Antibody design against a fungal ketoacyl reductase

A phenylalanine, flanked by a methionine and a leucine, stands out on one strand of our target, the 3-oxoacyl-[acyl-carrier-protein] reductase of Moniliophthora roreri. Our binder is an antibody Fv. Every structure and outcome here comes from computational prediction, with no binding ever measured.

Target: MSESGIALVTGAGQGIGRAIAIQLARDGFDVALNDIPLNSDKLNAVCEEVKSIGRKSAMFLGDVSAEEDVKAMVEGVVKEWGELNVMVANAGIAKYAPITESTPPTLPLFYLPRR

Starting antibody: VH: EVQLVESGGGLVQPGGSLRLSCATSGYSFSRQTIHWVRQAPGKGLEWVASIDVGKGTTNYNQRFKGRFTISLDKSKRTAYLQMNSLRAEDTAVYYCASDSFFVFTYWGQGTLVTVSS VL: DIQMTQSPSSLSASVGDRVTITCRASQSLSNSYGNAVHWYQQKPGKAPKVLISYVHALASGVPSRFSGSGSGTDFTLTISSLQPEDFATYYCQHSYDGVSTFGQGTKVEIK

Computed backbone of the complex, before any changes:
């Protein structure tokens, strides 16, 4: 049972993205994990680590380099998991207020520099 | 979402030719690679050829030694497989499939080619 | 050319059994796209559908009893508790830069 909701972290296979995914799991989120297919092994390791913390996790491979690609990824997660409450985009932080309505949704979105 | 529909299958005599069509619809056409995959009755999947929609780059299974040619009409969003010098062993269901990041996510329902006298 | 060799070619198992299908590549798949090894399920009269991409990732709607593992030359598909609807043929695939190779397939029959 998700205590805090469902989060999606892009670029989650290594670095800051991985660290955020693990912390979100410790904070009680079920965590959907995205990275490019090249990083699938690293992403799987993070997925197993989230599960070992006791949270649900799954891999959503793809390149989310543009806002349109990010929207498509979000829609995919919502289709599979039913909702999405927090999104961390490792390619940047956009400043949005949390939105409980879906139309047009503004999710909490965090973009991080690629370092 | 991508949809693919094959057409052009049928009965052809050995030595003959046939052109298959793979009509595509849906989003992101220009970022796809279209593949042909065949399956002889009771046998496994065999990759035939591919064309990258954006770049036009083609690749072929060497087993067909230039008898098959893949092509694309971007304005009709249709890929083609030209099959020449057909043999009985080419009898199969021919699928088209699209890939993004090398995964064949979307498949057509197949079109049957029968090579028989 | 990369060849993918699947085993077994067929198997018969009871509902609830753990089933493992293996796939071996003719050379190491440690290129830029590394583990571009995918698994497909095909039922009679239907087109194949993707089950698992990039060794580990379940496709949309695929039950969690399916899992994948492997690296280098050796890859596996596991069904943790076989169900009657899992009667099908399973194919592994390597797919890289517009070129693809399928394994020979494994037919799974339910007793």
């Amino acid at each position: 049972m998700s205590e805090s909701g469902i989060a999606l972290v892009t670029g989650a296979g290594q670095g800051i993205g991985r660290a955020i995914a693990i912390q979100l799991a410790r904070d009680g989120f079920d965590v959907a994990l995205n990275d490019i297919p090249l990083n699938s092994d690293k992403l799987n390791a993070v997925c197993e680590e989230v599960k070992s913390i006791g949270r649900k996790s799954a891999m959503f491979l793809g390149d989310v380099s543009a806002e349109e690609d990010v929207k498509a990824m979000v829609e995919g997660v919502v289709k599979e998991w039913g909702e999405l409450n927090v999104m961390v985009a490792n390619a940047g932080i956009a400043k949005y207020a949390p939105i409980t309505e879906s139309t047009p949704p503004t999710l909490p979105l965090f973009y991080l520099p690629r370092r | 979402e991508v949809q693919l529909v094959e057409s052009g299958g049928g009965l052809v005599q050995p030595g003959g030719s046939l052109r298959l069509s793979c009509a595509t619809s849906g989003y992101s056409f220009s970022r796809q690679t279209i593949h042909w995959v065949r399956q002889a009755p009771g046998k496994g999947l065999e990759w035939v050829a591919s064309i990258d929609v954006g770049k036009g780059t083609t690749n072929y299974n060497q087993r067909f030694k230039g008898r098959f040619t893949i092509s694309l009409d971007k304005s009709k969003r249709t890929a083609y497989l030209q099959m020449n010098s057909l043999r009985a062993e080419d009898t199969a269901v021919y699928y088209c499939a699209s890939d993004s990041f090398f995964v064949f996510t979307y498949w057509g329902q197949g079109t049957l080619v029968t090579v028989s006298s | 050319d990369i060849q993918m060799t699947q085993s077994p070619s067929s198997l018969s198992a009871s509902v609830g059994d753990r089933v493992t299908i293996t796939c071996r590549a003719s050379q190491s798949l440690s290129n830029s796209y590394g583990n571009a090894v995918h698994w497909y399920q095909q039922k009679p009269g239907k087109a194949p559908k993707v089950l698992i991409s990039y060794v580990h990732a379940l496709a949309s709607g695929v039950p969690s009893r399916f899992s994948g593992s492997g690296s280098g030359t050796d890859f596996t598909l596991t069904i943790s508790s076989l169900q009657p609807e899992d009667f099908a043929t399973y194919y592994c695939q390597h797919s890289y830069d517009g070129v693809s190779t399928f394994g020979q397939g494994t037919k799974v029959e339910i007793k």

Heavy and light chain residues carry the prefixes H: and L:, and target residues have none. Numbering runs sequentially along each chain. Each variant is compared with the parent sequence, the best design up to that point. The first parent has no reliably predicted position on the target.

1. How would you describe the impact of L:Y54W, L:H56I and L:S60V, all in CDR-L2, on binding? Result: Negative, by prediction. Three polar side chains become more hydrophobic, but the antibody still finds no convincing placement, so there are no contacts to explain the decline. The parent sequence stays.

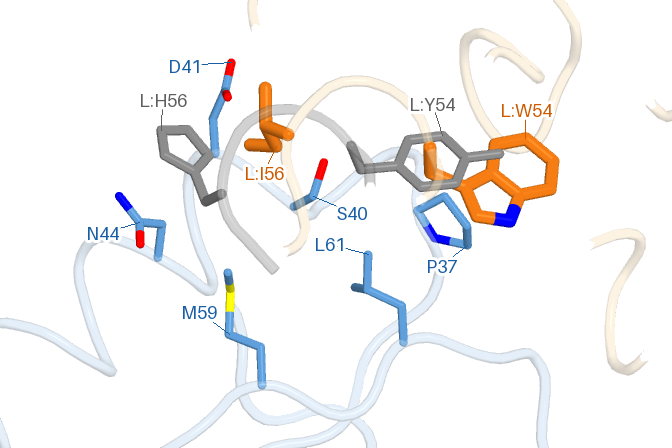
L:H56I and L:Y54W are shown with P37, S40, D41, N44, M59 and L61, with old side chains gray, new ones orange and target residues blue. Throughout, dashed lines are the polar contacts of just the one model drawn; a bond that most other predictions lack is treated as absent in the text.

2. After L:N35E in CDR-L1 and L:Y54M in CDR-L2, how well does this antibody bind? Result: Less well than before, the model suggests. One change adds a negative charge and the other removes an aromatic ring. Both structures are too uncertain to show which matters, and we keep neither change.

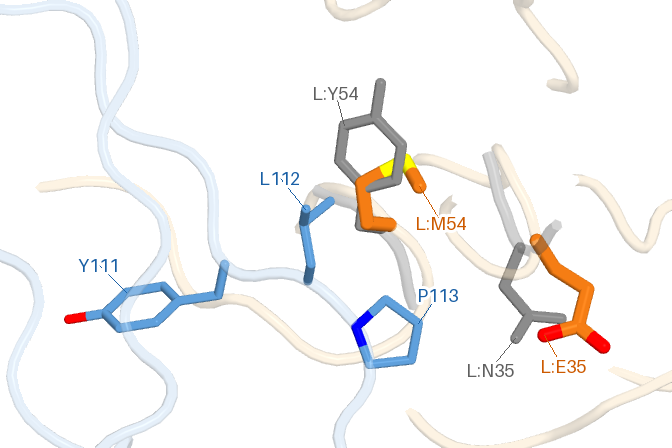
L:Y54M and L:N35E are shown with Y111, L112 and P113, the parent overlaid on the variant's pose.

3. How do L:G34N in CDR-L1 and L:S53I in the framework look for binding? Result: Poor; predicted binding deteriorates. Each puts a larger residue in place of a small one, but without a dependable complex the cause remains unknown. Both are dropped.

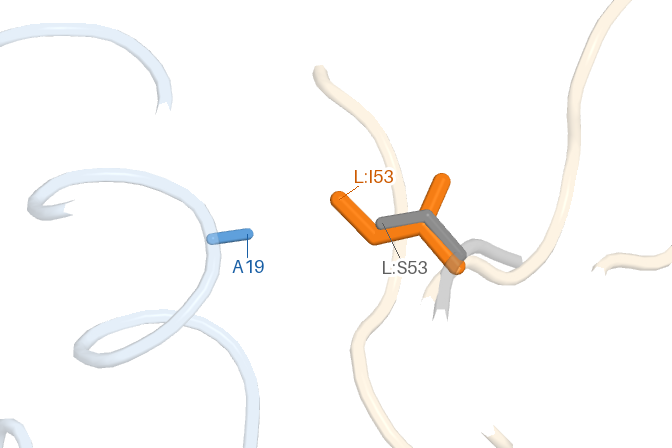
L:S53I is shown with A19, the parent overlaid on the variant's pose.

4. What is the impact of H:V103R in CDR-H3 together with L:H56W in CDR-L2? Result: Positive, by prediction. The antibody now takes up a defined position, with L:W56 lying against the helical residues S40, D41 and N44. A broad indole ring plausibly suits this surface, covering short polar side chains without adding charge. H:R103 has no lasting partner, yet the changes arrive together and we cannot divide the credit. Both enter the parent sequence.

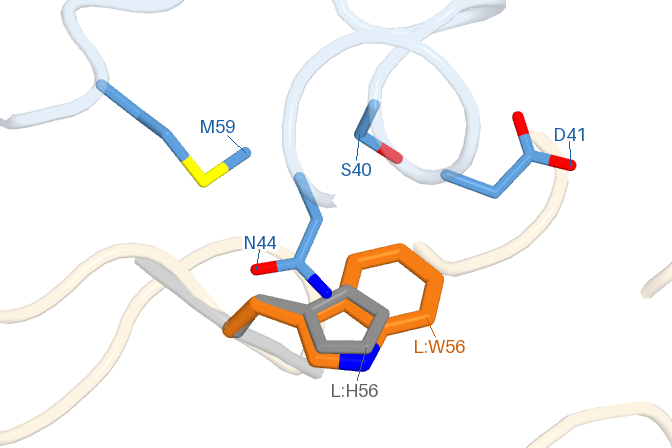
L:H56W is shown with S40, D41, N44 and M59.

5. After H:R103W and L:W56T, how well does the antibody bind? Result: Far less well, according to the model. The defined placement disappears, and with it the contact between L:W56 and the helix. Threonine offers much less surface than tryptophan, but the arginine is also gone, and either loss could be responsible. The parent sequence stands.

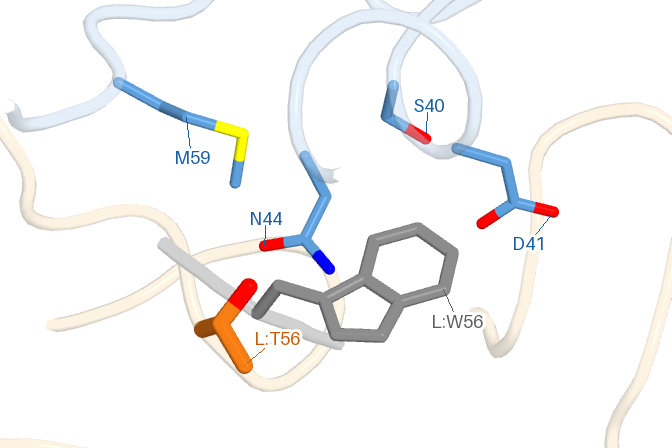
L:W56T is shown with S40, D41, N44 and M59.

6. How do H:F101Y and H:R103Y in CDR-H3, combined with L:Y54L, look for binding? Result: Very poor; predicted binding deteriorates sharply. In the parent, H:F101 rests on G62, D69 and A72, while L:Y54 lies against P37 and L61. The variant adds a hydroxyl to the first ring, removes the second and replaces the arginine. Its placement becomes unreliable, and all three changes are discarded.

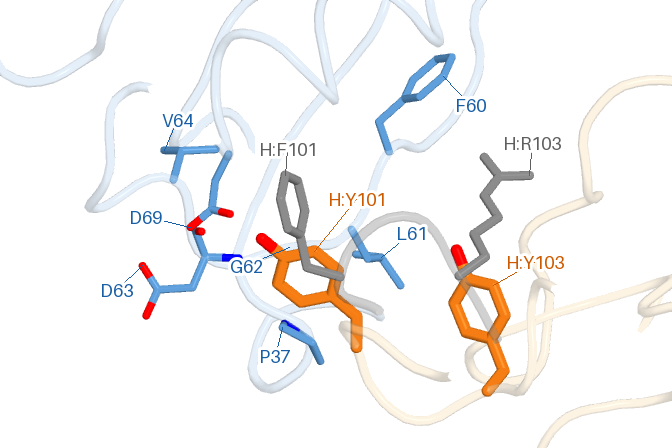
H:F101Y and H:R103Y are shown with P37, F60, L61, G62, D63, V64 and D69, the variant overlaid on the parent's pose.

7. How would you describe the impact of H:R103Y alone? Result: Strongly negative, by prediction. This change is enough to unsettle the complex, so the previous decline need not involve its two companions. Since H:R103 has no persistent contact in the parent, contacts do not explain the effect. Its positive charge may suit this acidic region of the target, and we retain it.

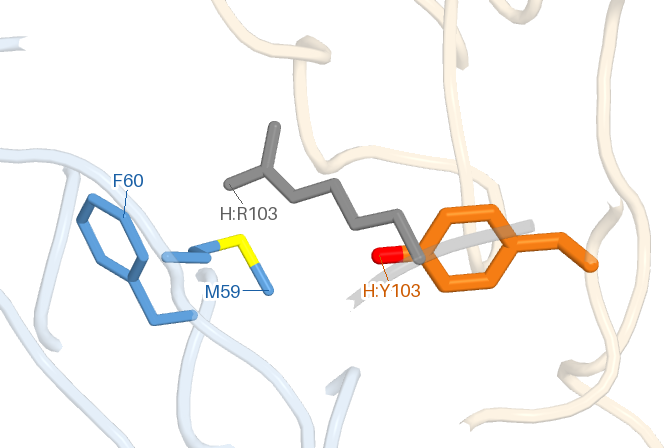
H:R103Y is shown with M59 and F60, the variant overlaid on the parent's pose.

8. After H:R103T, L:W56H and the CDR-L1 change L:N31D, how well does the antibody bind? Result: Less well than before, the model suggests. The parent's L:N31 only grazes L38, whereas L:W56 covers S40, D41 and N44. The variant has no trustworthy placement. Losing the arginine or the large ring could account for that, as could the new negative charge. Nothing carries forward.

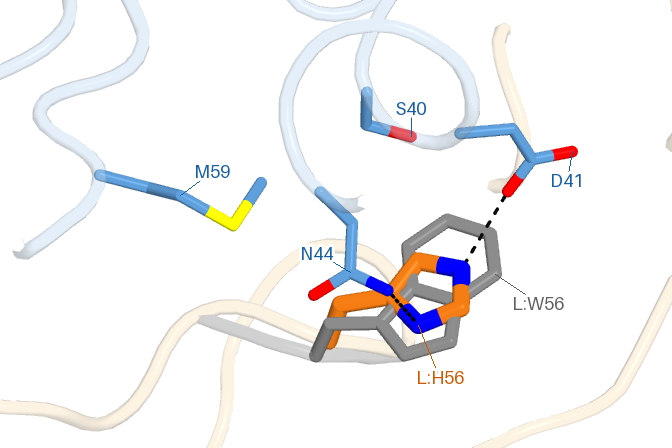
L:W56H is shown with S40, D41, N44 and M59.

9. How does H:S100P, in CDR-H3, look for binding? Result: Very promising; predicted binding improves greatly. Neither serine nor proline holds a contact with the target. Two residues along, however, H:F102 gains contacts with F60 and V64 and a backbone-to-backbone hydrogen bond with L61. Proline restricts backbone rotation, so we may infer that it shapes the loop to meet the target's strand. It joins the parent sequence.

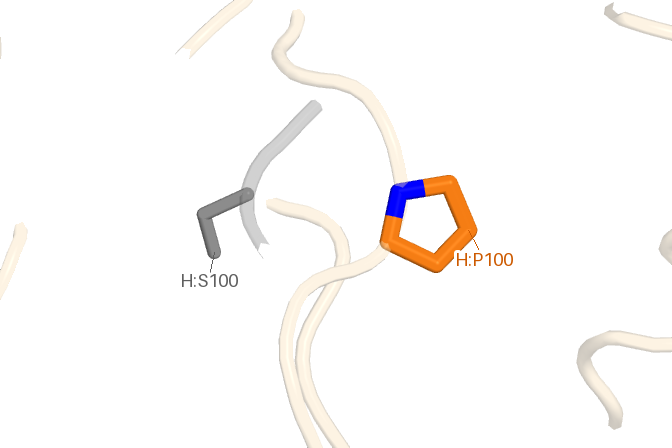
H:S100P is shown with the parent overlaid on the variant's pose and no target residue close enough to draw.

10. What is the impact of H:S28T in CDR-H1, H:R103H and L:Y33R in CDR-L1? Result: Strongly negative, by prediction. In the current parent, H:R103 lies along M59 and F60 and forms a salt bridge with E80. Histidine, shorter and mostly uncharged, keeps only F60. L:R33 loses the tyrosine's contact with P37, and a backbone hydrogen bond between H:S28 and E68 fades to a glancing touch. L:G61 gains a backbone hydrogen bond to E80. The lost salt bridge is a plausible cause, though it is not isolated. We keep the parent.

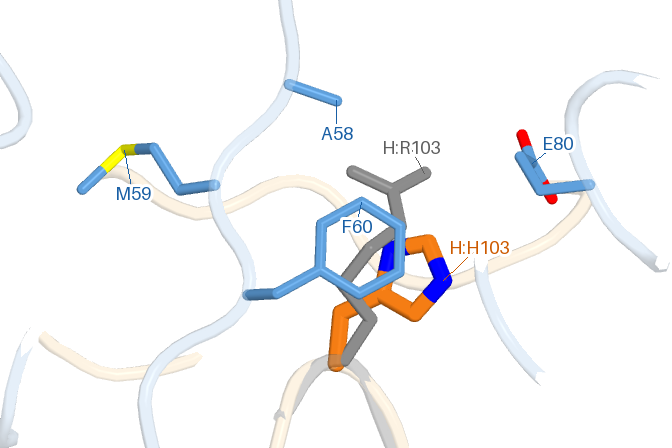
H:R103H is shown with A58, M59, F60 and E80.

11. After L:A59G in CDR-L2, how well does the antibody bind? Result: About as well as before, by prediction. Neither residue engages the target consistently, so removing the methyl group apparently costs little. With nothing gained, alanine stays.

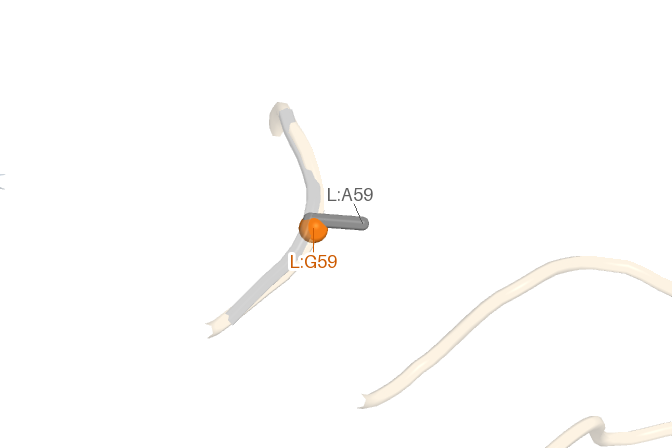
L:A59G is shown with no target residue close enough to draw.

12. How do H:S28T and H:Q32K in CDR-H1, with H:F104V in CDR-H3, look for binding? Result: Promising; predicted binding improves. H:Q32 had no regular partner, but H:K32 forms a salt bridge with the helical residue D69. H:T28 leans on neighboring E68 in place of the backbone hydrogen bond, and H:V104 gives up a marginal contact with G76. Charge pairing is an attractive explanation, although no variant tests the lysine alone. All three enter the parent sequence.

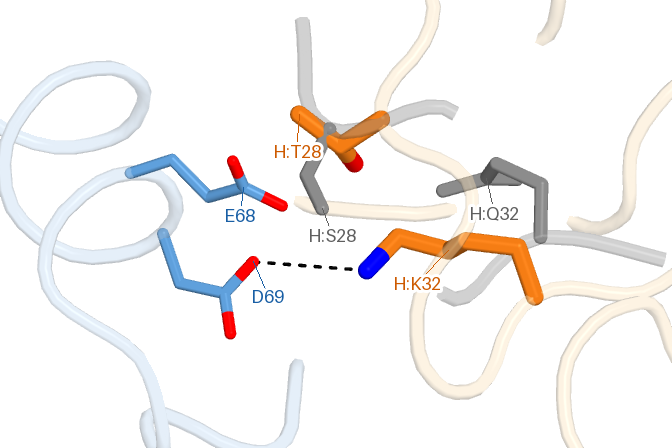
H:S28T and H:Q32K are shown with E68 and D69.

13. How would you describe the impact of H:D52S in CDR-H2 and L:V55T in CDR-L2? Result: Negligible, by prediction. One removes a charge and the other adds a hydroxyl, but neither position makes a sustained contact before or after. That probably explains the indifference, and the parent sequence is unchanged.

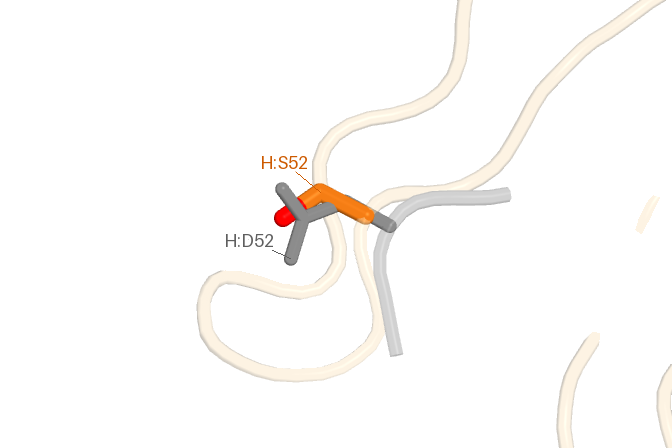
H:D52S is shown with no target residue close enough to draw.

14. After L:Y54H, how well does the antibody bind? Result: About as well as before, the model suggests. Histidine meets P37 and L61 just as tyrosine does, so a smaller aromatic ring seems sufficient. L:N35 also gains hydrogen bonds to the backbones of P37 and L38, without a clear net benefit. Tyrosine stays.

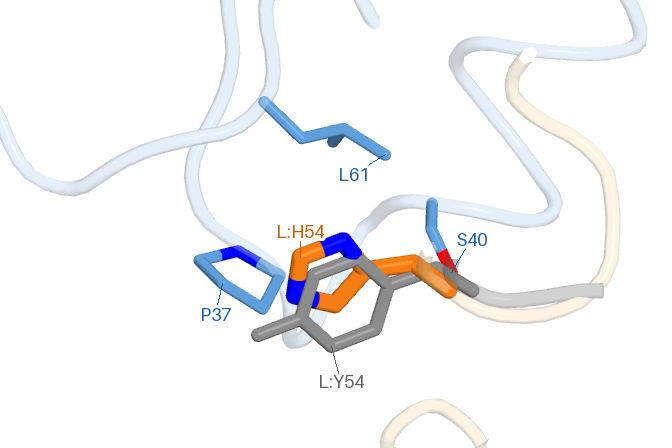
L:Y54H is shown with P37, S40 and L61.

15. How does H:T28I look for binding? Result: Unremarkable, with predicted binding essentially unchanged. Isoleucine loses the threonine's contact with E68, which suggests that this contact contributes little. The parent keeps its threonine.

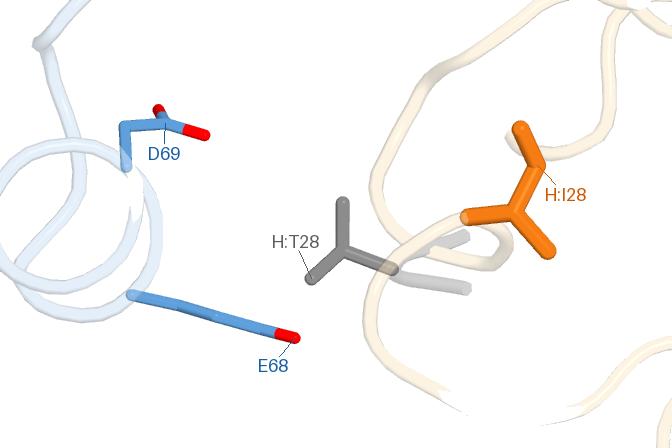
H:T28I is shown with E68 and D69.

16. What is the impact of H:R31H in CDR-H1 and H:F102H in CDR-H3? Result: Negative, by prediction. H:H31 loses the arginine's hydrogen bond to S65. H:F102 had nestled among F60, L61, G62, V64, D69, A72 and M73. Histidine keeps the backbone pairing with L61 and adds hydrogen bonds to the backbones of F60 and L61, but its close packing shrinks to F60, G62 and M73. L:S60 also gains a contact with E80. A polar ring may fill this largely nonpolar pocket less well, though the change at H:31 could contribute too. Neither is kept.

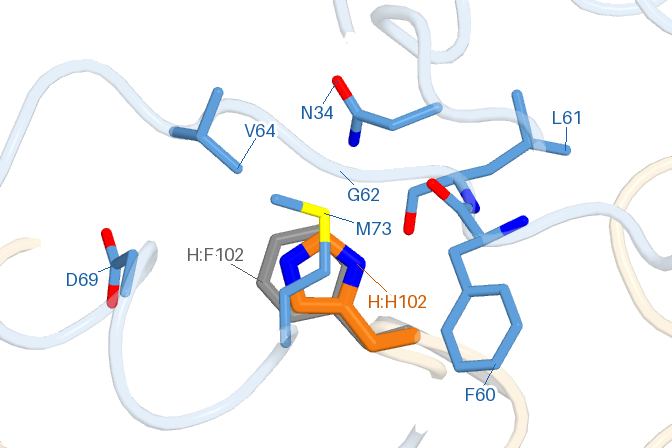
H:F102H is shown with N34, F60, L61, G62, V64, D69 and M73.

The best design overall is variant 12, which carries H:S28T, H:Q32K, H:S100P, H:V103R, H:F104V and L:H56W. It is predicted to bind far better than the starting antibody, through a confidently modelled interface.

Final antibody: VH: EVQLVESGGGLVQPGGSLRLSCATSGYTFSRKTIHWVRQAPGKGLEWVASIDVGKGTTNYNQRFKGRFTISLDKSKRTAYLQMNSLRAEDTAVYYCASDPFFRVTYWGQGTLVTVSS VL: DIQMTQSPSSLSASVGDRVTITCRASQSLSNSYGNAVHWYQQKPGKAPKVLISYVWALASGVPSRFSGSGSGTDFTLTISSLQPEDFATYYCQHSYDGVSTFGQGTKVEIK

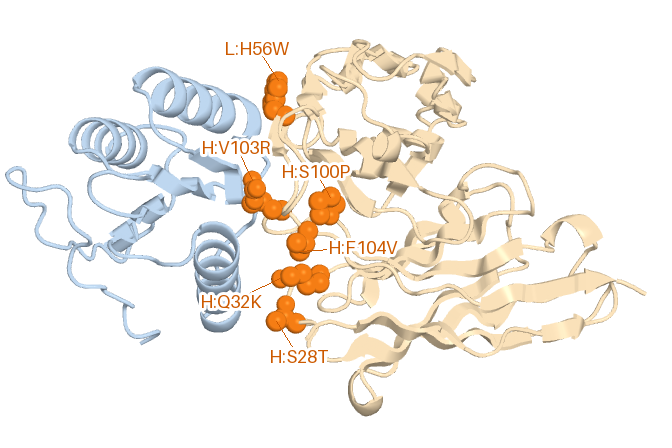
The final complex is shown with the target pale blue, the antibody pale orange and side chains that differ from the start as orange spheres.

So what does this target want from a binder? At the center, the predictions favor a CDR-H3 that meets the strand around F60. That means proline at H:100, probably for shape, phenylalanine at H:101 against G62 and D69, and phenylalanine at H:102, between strand and helix, with its backbone bonded to L61. At H:103 they favor arginine, long enough to lie along A58, M59 and F60 and charged to pair with E80.

Around that center, the favored design offers polar partners from CDR-H1: H:K32 for D69, H:S30 for E68 and H:R31 for S65. From CDR-L2 it offers tryptophan at L:56 for the helix bearing S40, D41 and N44, and tyrosine or histidine at L:54 for P37 and L61. L:A57 touches M59, and L:S60 hydrogen-bonds to E80.

Above all, the predictions argue against replacing H:R103, since every variant that does so fares worse. They also discourage shrinking L:W56 or making H:F102 polar, though those changes appear only in combinations. H:28, H:52, L:55 and L:59 tolerate the substitutions tried, and extra hydrogen bonds alone do not guarantee better predicted binding.